The target was the Caulobacter chemotaxis protein CheW: MSARDYVTLRVGGHLFGLDALVVHDVFYPRNITPVPLAPPEIIGVLNLRGRIVTAVCARARLAMKPRDPAARPAKAVGLELGGDHYGLVVDEVESVVKLDPVDLIPPPDNLPVRWAEIIPGVFRLPEGLLVVLDASKLITGGAGHYGAAA

The starting design was a minibinder of 92 residues: QPDIYDFAVIFLQALRIARRIYRGRGEEPPEELQKELKILLKAFRKVLGDDPDLSSIRSVSRSQRRRVLREVLRENPDFRRKNGKFFAALFQ

Structure prediction before any mutation:
Amino acid sequence: MSARDYVTLRVGGHLFGLDALVVHDVFYPRNITPVPLAPPEIIGVLNLRGRIVTAVCARARLAMKPRDPAARPAKAVGLELGGDHYGLVVDEVESVVKLDPVDLIPPPDNLPVRWAEIIPGVFRLPEGLLVVLDASKLITGGAGHYGAAA
Amino acid sequence: QPDIYDFAVIFLQALRIARRIYRGRGEEPPEELQKELKILLKAFRKVLGDDPDLSSIRSVSRSQRRRVLREVLRENPDFRRKNGKFFAALFQ
């Protein structure tokens, strides 16, 4: 099978996709406890049904402005990477689309340098570009962290 | 439900993630973060042995988690004071 499912989500008005195989949950993040000494990309930790989840801010990882405090409540995408549980905090979680990786094209040349490291490519959709994110690089910034932590 | 004896595992996991983010940006973590990690890892090694499985909270038994926290507090009298707000907030 060549097609894959992607969970689509919004961050800063842009449409992003994550491989559905790494997505285990979608929830409203609540009762997040800040972690001492952590960088601003780590919002904190929360208890999701008895499981401790580290909440990571997608806007911060993508060098975007913080969310408007008057906007709708943020959502989080639950991920498991290298045995650790994360909540990637995003503006919206929209749908699941099935796309063939052979149709993935290189990211546009005008993307920020930081995005280029975490974006393997984009898909052209009727509604615009779907920017694919590497979940491991987005969360931790290191290409080998996912495999090395296992 | 996580409880007060899970604190050391929770804090360790959060600090390991923080360190990965700093280093992924090409930065070294603050020295205080590295010190806290050393304290926690030393206690885990003392209780669990040299190569503990720290991949999740559930890989460490409840009794082991209790012993690790006690070891941290015994060897580091200021630990609770320094991290008290996080400690209290997480288990309120």

The site on CheW comprised a largely nonpolar loop, from Thr33 to Ile42, and neighbouring strand residues including Val45, Ile52 and Thr54, flanked by the acidic Glu41 and Asp84. The binder's first helix supplied most of the interface, with support from its second and fourth. All structures and binding effects described here were computed rather than observed.

## Mutant 1: position 24

The binder bearing Gly24→Lys was predicted to engage the target less tightly than the starting design, which remained the incumbent, or best design so far. Gly24, in the first helix, had only grazed target Gly141. The lysine formed a salt bridge with target Glu117, while binder Glu36 lost its packing against target Leu37. The new ion pair may have been too exposed to repay the cost of ordering a long side chain.

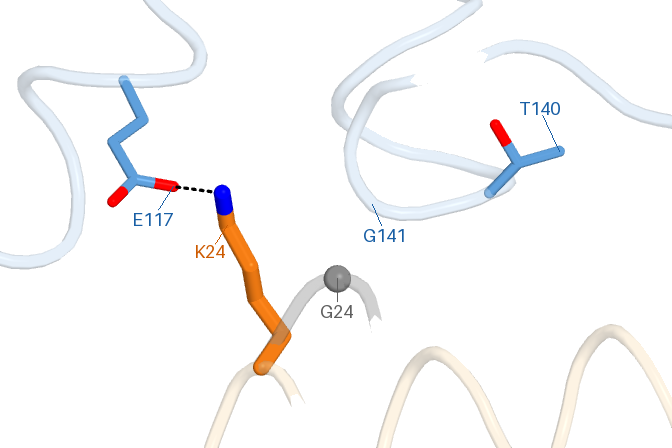
Gly24→Lys is shown with the old side chain in gray, the new one in orange, and target Glu117, Thr140 and Gly141 in blue. Throughout, dashed lines are the polar contacts of just the one model drawn; the discussion ignores those that don't recur across predictions.

## Mutant 2: positions 22 and 55

Tyr22→Asp with Ser55→Trp likely disfavored complex formation, by a large predicted margin, and the pair was discarded. In the first helix, Tyr22 had rested on target Pro39, while the binder's loop residue Ser55 had brushed target Gly83 and Asp84. The mutant could not be placed reliably on CheW, so its contacts were unknown. Exchanging an aromatic ring for a carboxylate beside a nonpolar loop was a plausible cause, although the bulky tryptophan could also have contributed.

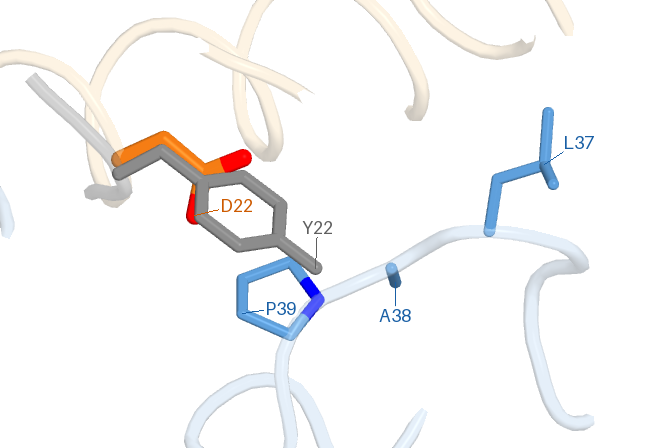
Tyr22→Asp is shown with target Leu37, Ala38 and Pro39.

## Mutant 3: position 13

Gln13→Arg, when placed in the incumbent, favorably shifted predicted binding and was carried forward. The glutamine, in the first helix, had scarcely reached target Asp84, whereas the arginine lay against that residue and formed a salt bridge with it. As this was the only mutation, the gain belonged to it, and probably arose from a longer side chain delivering positive charge to an acidic edge of the site.

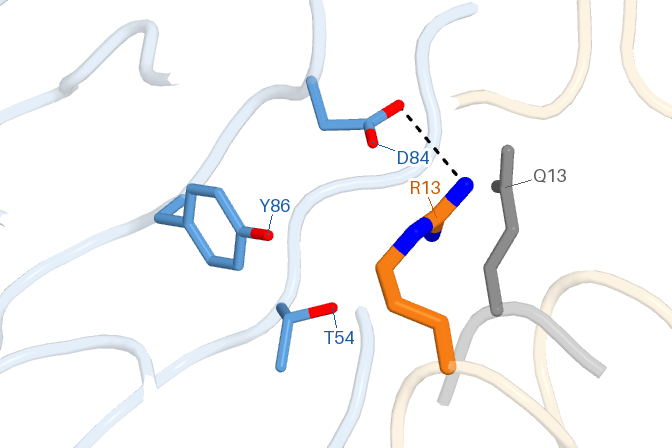
Gln13→Arg is shown with target Thr54, Asp84 and Tyr86.

## Mutant 4: positions 33, 55 and 86

With Leu33→Phe, Ser55→Ala and Phe86→Trp, the modelled binder held the target less firmly, and the incumbent stood. In the second helix, Phe33 met target Leu37 as the leucine had, while binder Ala55 gave up light contacts with target Gly82 and Asp84. In the fourth helix, Trp86 kept the phenylalanine's partners and added packing and a backbone hydrogen bond at target Pro34. These contacts did not explain the loss.

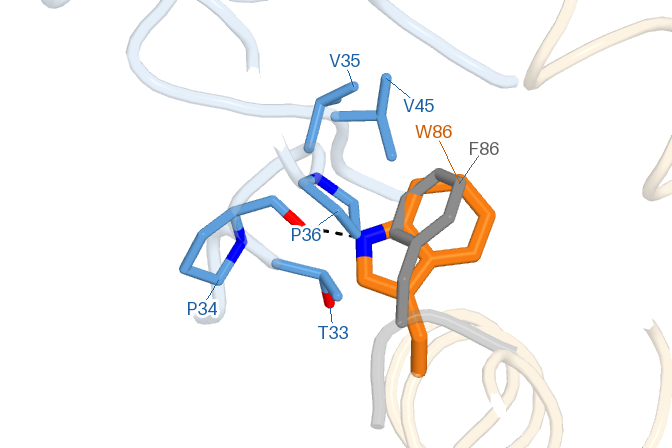
Phe86→Trp is shown with target Thr33, Pro34, Val35, Pro36 and Val45.

## Mutant 5: positions 18 and 89

The variant carrying Ala18→Met and Ala89→Ser looked, in the predictions, like a worse binder than the incumbent and was set aside. Binder Ala18 had sat against target Ala38 and Pro39, and the methionine extended to target Val35 and Leu37 as well. The binder shifted, however, and its Pro2 left target Gly50 and Ile52 while its Ile17 left target Ile42. Binder residue 89 stayed marginal to target Thr33. The methionine may have been too large for the space beneath the first helix.

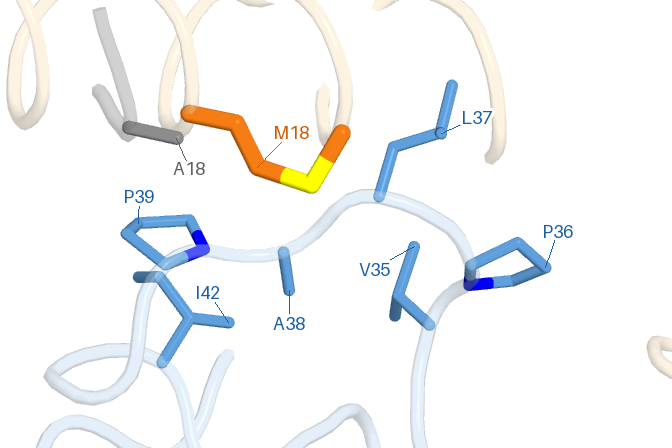
Ala18→Met is shown with target Val35 to Pro39 and Ile42.

## Mutant 6: positions 14 and 17

The binder bearing Ala14→Gln and Ile17→Phe was predicted to engage the target more tightly than the incumbent, and both first-helix mutations were retained. Gln14 preserved the alanine's contact with target Val35, reached target Val45 and hydrogen-bonded to target Thr54. Where binder Ile17 had met target Ile42 and Thr140, the phenylalanine also covered target Thr54, Val56, Tyr86 and Ile139. Together they appeared to fill a mostly nonpolar surface more completely, although their contributions could not be separated.

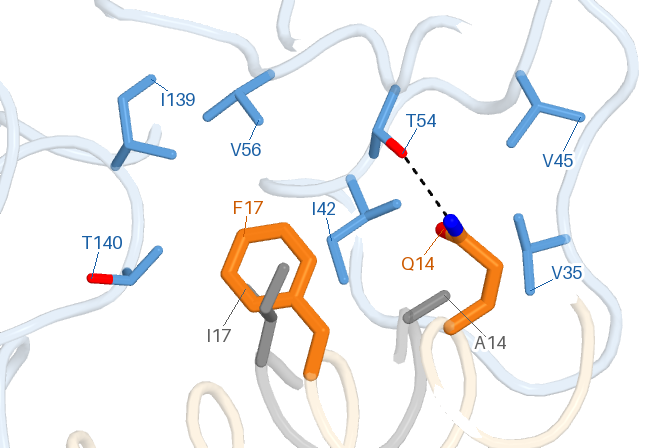
Ile17→Phe and Ala14→Gln are shown with target Val35, Ile42, Val45, Thr54, Val56, Ile139 and Thr140.

## Mutant 7: positions 18, 24 and 89

Ala18→Ser, Gly24→Ser and Ala89→Gly together likely favored complex formation, according to the computation, and all entered the incumbent. Binder residues 18 and 89 eased from packing against target Ala38 and Thr33, respectively, to glancing contact. Binder Ser24 hydrogen-bonded to target Arg61, where the glycine had lacked a stable partner, and a backbone hydrogen bond appeared between binder Gln1 and target Gly50. A short polar residue may have suited position 24 better than the earlier lysine, but its effect was not isolated.

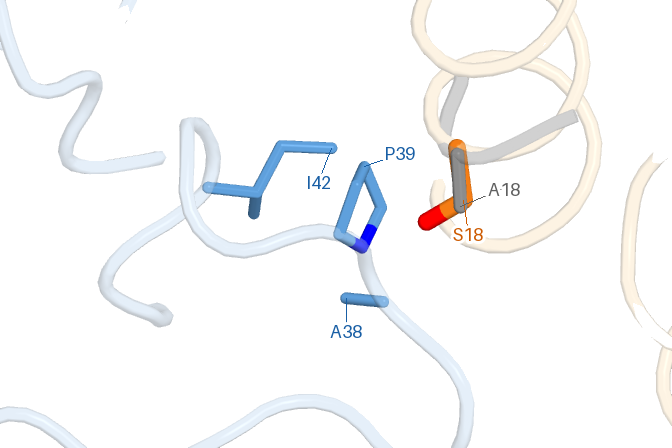
Ala18→Ser is shown with target Ala38, Pro39 and Ile42.

## Mutant 8: position 25

Arg25→Lys, when placed in the incumbent, left predicted binding where it was, and the arginine was kept. From the first helix, either side chain lay against target Glu41 and formed a salt bridge with it. The position thus seemed to be served by a long, positively charged residue, with no particular need for the guanidinium group.

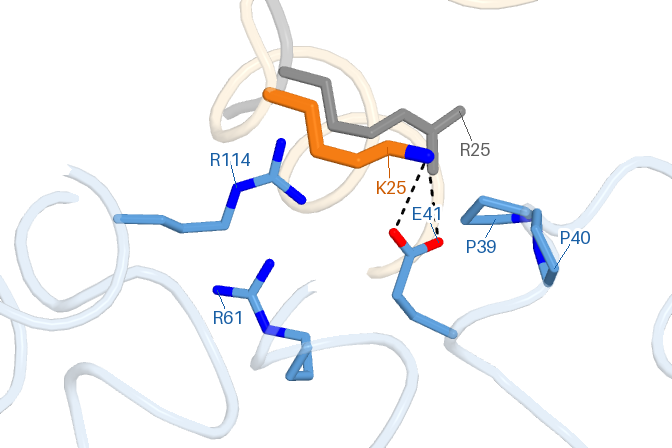
Arg25→Lys is shown with target Pro39, Pro40, Glu41, Arg61 and Arg114.

## Mutant 9: positions 2, 15 and 22

With Pro2→Ile, Leu15→Phe and Tyr22→Arg, the modelled binder held the target far less firmly, and none was adopted. Near the binder's amino terminus, Ile2 lost the proline's contacts with target Gly50 and Ile52, while binder residue 15 still only skimmed target Pro36. Binder Arg22 maintained the tyrosine's hydrogen bond to the backbone of target Leu37 and its contact with Pro39, but not that with Ala38. Poorer nonpolar packing at either position 2 or 22 could have accounted for the decline.

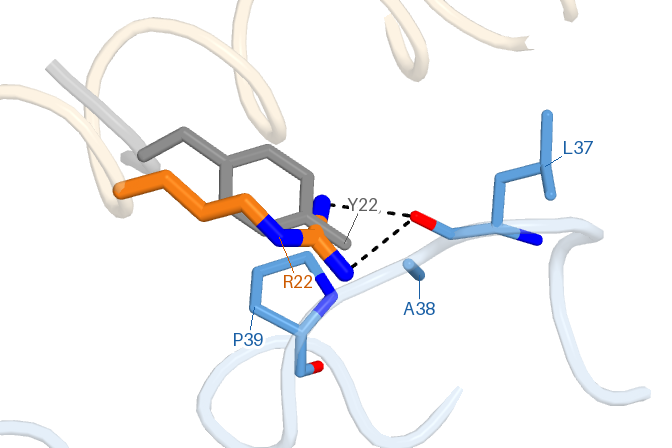
Tyr22→Arg is shown with target Leu37, Ala38 and Pro39.

## Mutant 10: position 36

The Glu36→Gln variant looked, by computation, like neither a better nor a worse binder than the incumbent, which was left unchanged. Both side chains, projecting from the second helix, made only slight contact with target Leu37. Removing the charge presumably mattered little because it had no ionic partner on the target.

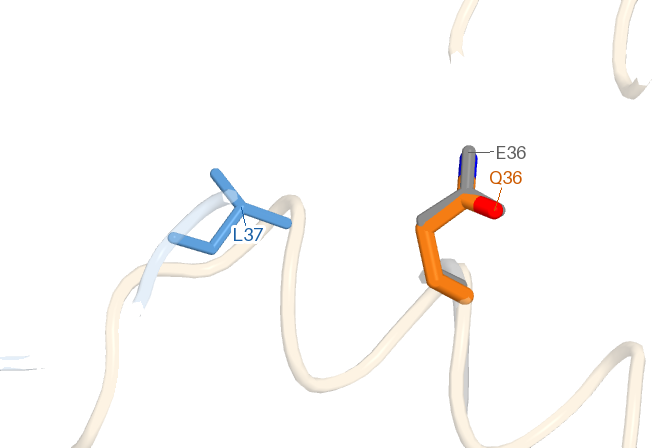
Glu36→Gln is shown with target Leu37.

## Mutant 11: positions 22 and 44

With Tyr22→Arg and Phe44→Ile in place, predicted binding fell steeply, and the mutant was discarded. Binder Arg22 again kept the interactions with target Leu37 and Pro39 while losing Ala38, and binder Ser24 lost its hydrogen bond to target Arg61. Residue 44, in the second helix, had no persistent target contact in either form, although the change might have disturbed the binder's own packing. The recurring loss pointed toward the tyrosine ring, which had nonetheless not been replaced on its own.

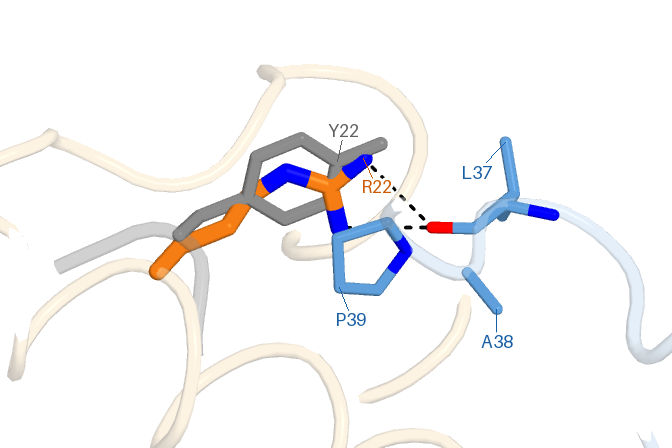
Tyr22→Arg is shown beside the target segment from Leu37 to Pro39.

## Mutant 12: positions 14, 55 and 56

The binder bearing Gln14→Ala, Ser55→Asp and Ser56→Lys was predicted to engage the target less tightly than the incumbent and was not retained. Binder Ala14 still met target Val35 but forfeited the packing on target Val45 and the hydrogen bond to Thr54. Neither new residue in the binder's loop held a stable contact with CheW. The result supported a role for Gln14, although the added loop charges may have acted indirectly.

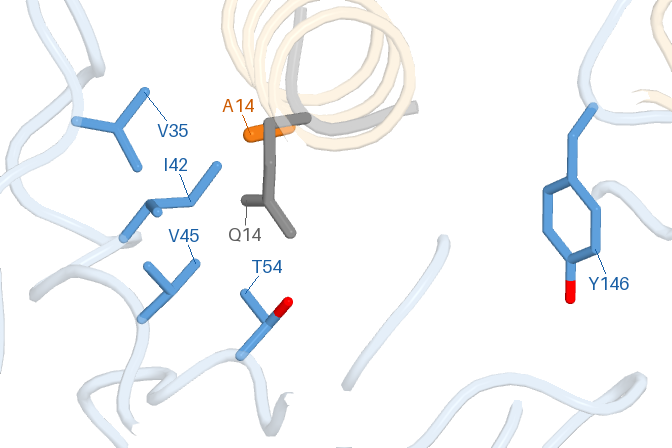
Gln14→Ala is shown with target Val35, Ile42, Val45, Thr54 and Tyr146.

## Mutant 13: positions 25, 30 and 56

Arg25→Val, Pro30→Asp and Ser56→Gln likely disfavored complex formation, with a large computed loss, and the incumbent stood. Binder Val25 could not sustain the salt bridge to target Glu41, and a new one between binder Arg58 and target Asp84 evidently did not compensate. In the binder's loops, residue 30 still grazed target Leu37 and residue 56 remained unengaged. Given that lysine had been tolerated, losing the charge at position 25 was a reasonable explanation, though removing the proline might also have loosened its loop.

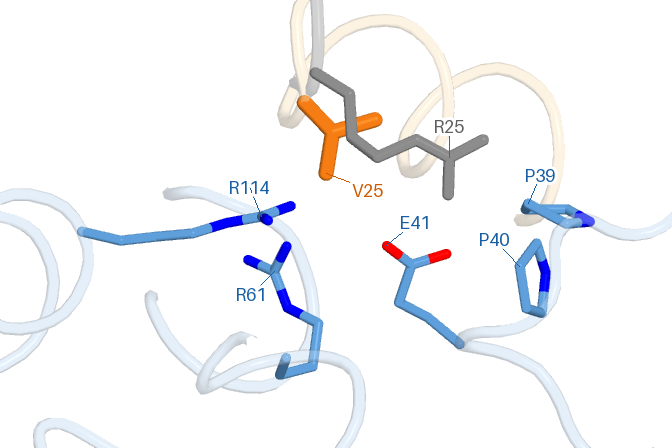
Arg25→Val is shown with target Pro39, Pro40, Glu41, Arg61 and Arg114.

## Mutant 14: positions 1, 17 and 54

Gln1→His, Phe17→Leu and Leu54→Ser, when placed in the incumbent, left predicted binding about where it was and were not carried forward. Binder His1 lost the backbone hydrogen bond to target Gly50, and binder Leu17 retained only target Ile42 and Thr140 among the ring's partners. In a binder loop, Ser54 gained packing and a hydrogen bond with target Tyr146, where the leucine had made no lasting contact. Either this offset the losses, or the aromatic ring mattered less than its broad footprint suggested.

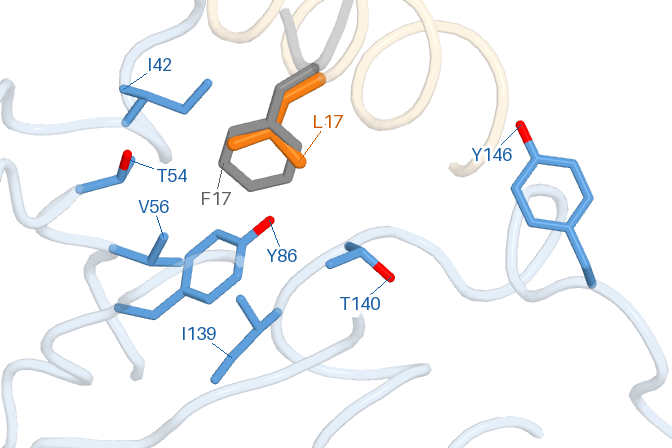
Phe17→Leu is shown with target Ile42, Thr54, Val56, Tyr86, Ile139, Thr140 and Tyr146.

## Mutant 15: positions 2, 18 and 85

With Pro2→Leu, Ser18→Val and Lys85→Pro, the modelled binder held the target less firmly, and the set was rejected. Binder Leu2 kept target Ile52 but lost Gly50. Binder Val18 pressed against target Val35, Ala38 and Ile42, while binder Gln14 lost its contact with that valine, suggesting crowding. Binder residue 85 remained barely in reach of target Thr33, but a proline there could have distorted the fourth helix.

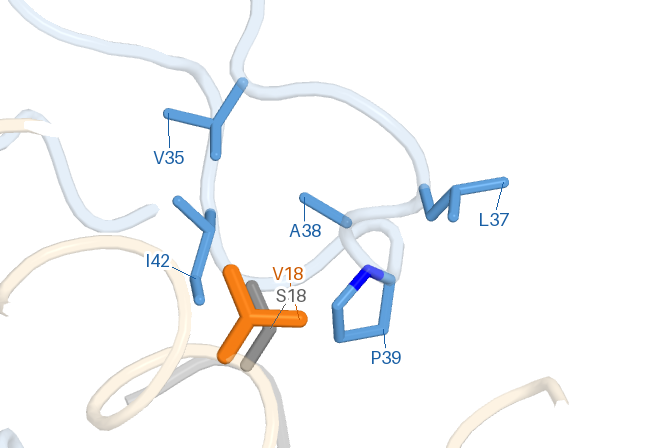
Ser18→Val is shown with target Val35, Leu37, Ala38, Pro39 and Ile42.

## Mutant 16: position 81

The Arg81→Glu variant looked neither better nor worse than the incumbent in predicted binding, and the arginine stayed. This fourth-helix position made no sustained target contact with either charge, which probably explained its tolerance. The backbone hydrogen bond between binder Gln1 and target Gly50 disappeared without evident cost, suggesting that it contributed little.

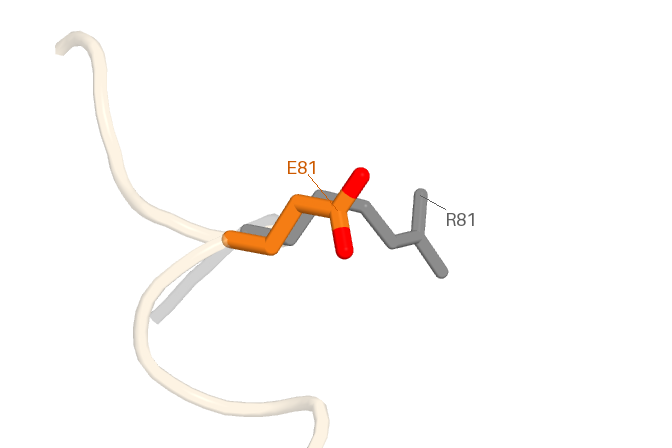
Arg81→Glu is shown with no target residue near enough to be drawn.

## The resulting design and the preferences of the site

The best design was mutant 7, which carried Gln13→Arg, Ala14→Gln, Ile17→Phe, Ala18→Ser, Gly24→Ser and Ala89→Gly. Its interface was modelled with confidence, and it was predicted to bind far better than the starting design.

Its sequence was: QPDIYDFAVIFLRQLRFSRRIYRSRGEEPPEELQKELKILLKAFRKVLGDDPDLSSIRSVSRSQRRRVLREVLRENPDFRRKNGKFFAGLFQ

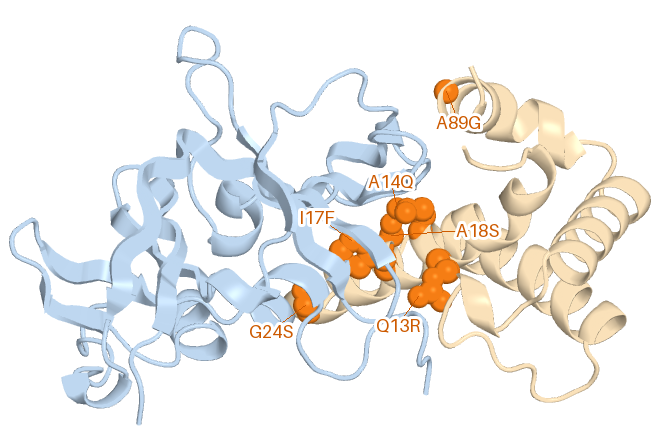
The whole final complex is shown with the target in pale blue, the binder in pale orange and the side chains that differ from the start as orange spheres.

The predictions favored a first helix with a largely nonpolar centre between positive charges: arginine at binder position 13 for target Asp84, and arginine or lysine at 25 for target Glu41. Between them, they favored glutamine at 14 to hydrogen-bond with target Thr54, a hydrophobic residue at 17 (phenylalanine, though leucine was tolerated in one combination), a small residue at 18, tyrosine at 22 against target Leu37 to Pro39, and serine at 24 beside target Arg61. The binder's Pro2, Ile10, Phe11, Arg20, Ile21, Glu32, Leu33, Phe86 and Leu90 completed the modelled packing, while its positions 36 and 81 tolerated changes of charge.

The predictions argued against lysine at binder position 24 and, on the less direct evidence of combined mutations, against charged replacements for Tyr22, loss of the charge at 25, methionine or valine at 18, and replacement of Pro2. Additional contacts alone did not ensure better predicted binding, which seemed to depend more on matching each side chain to the space and charge of the facing surface.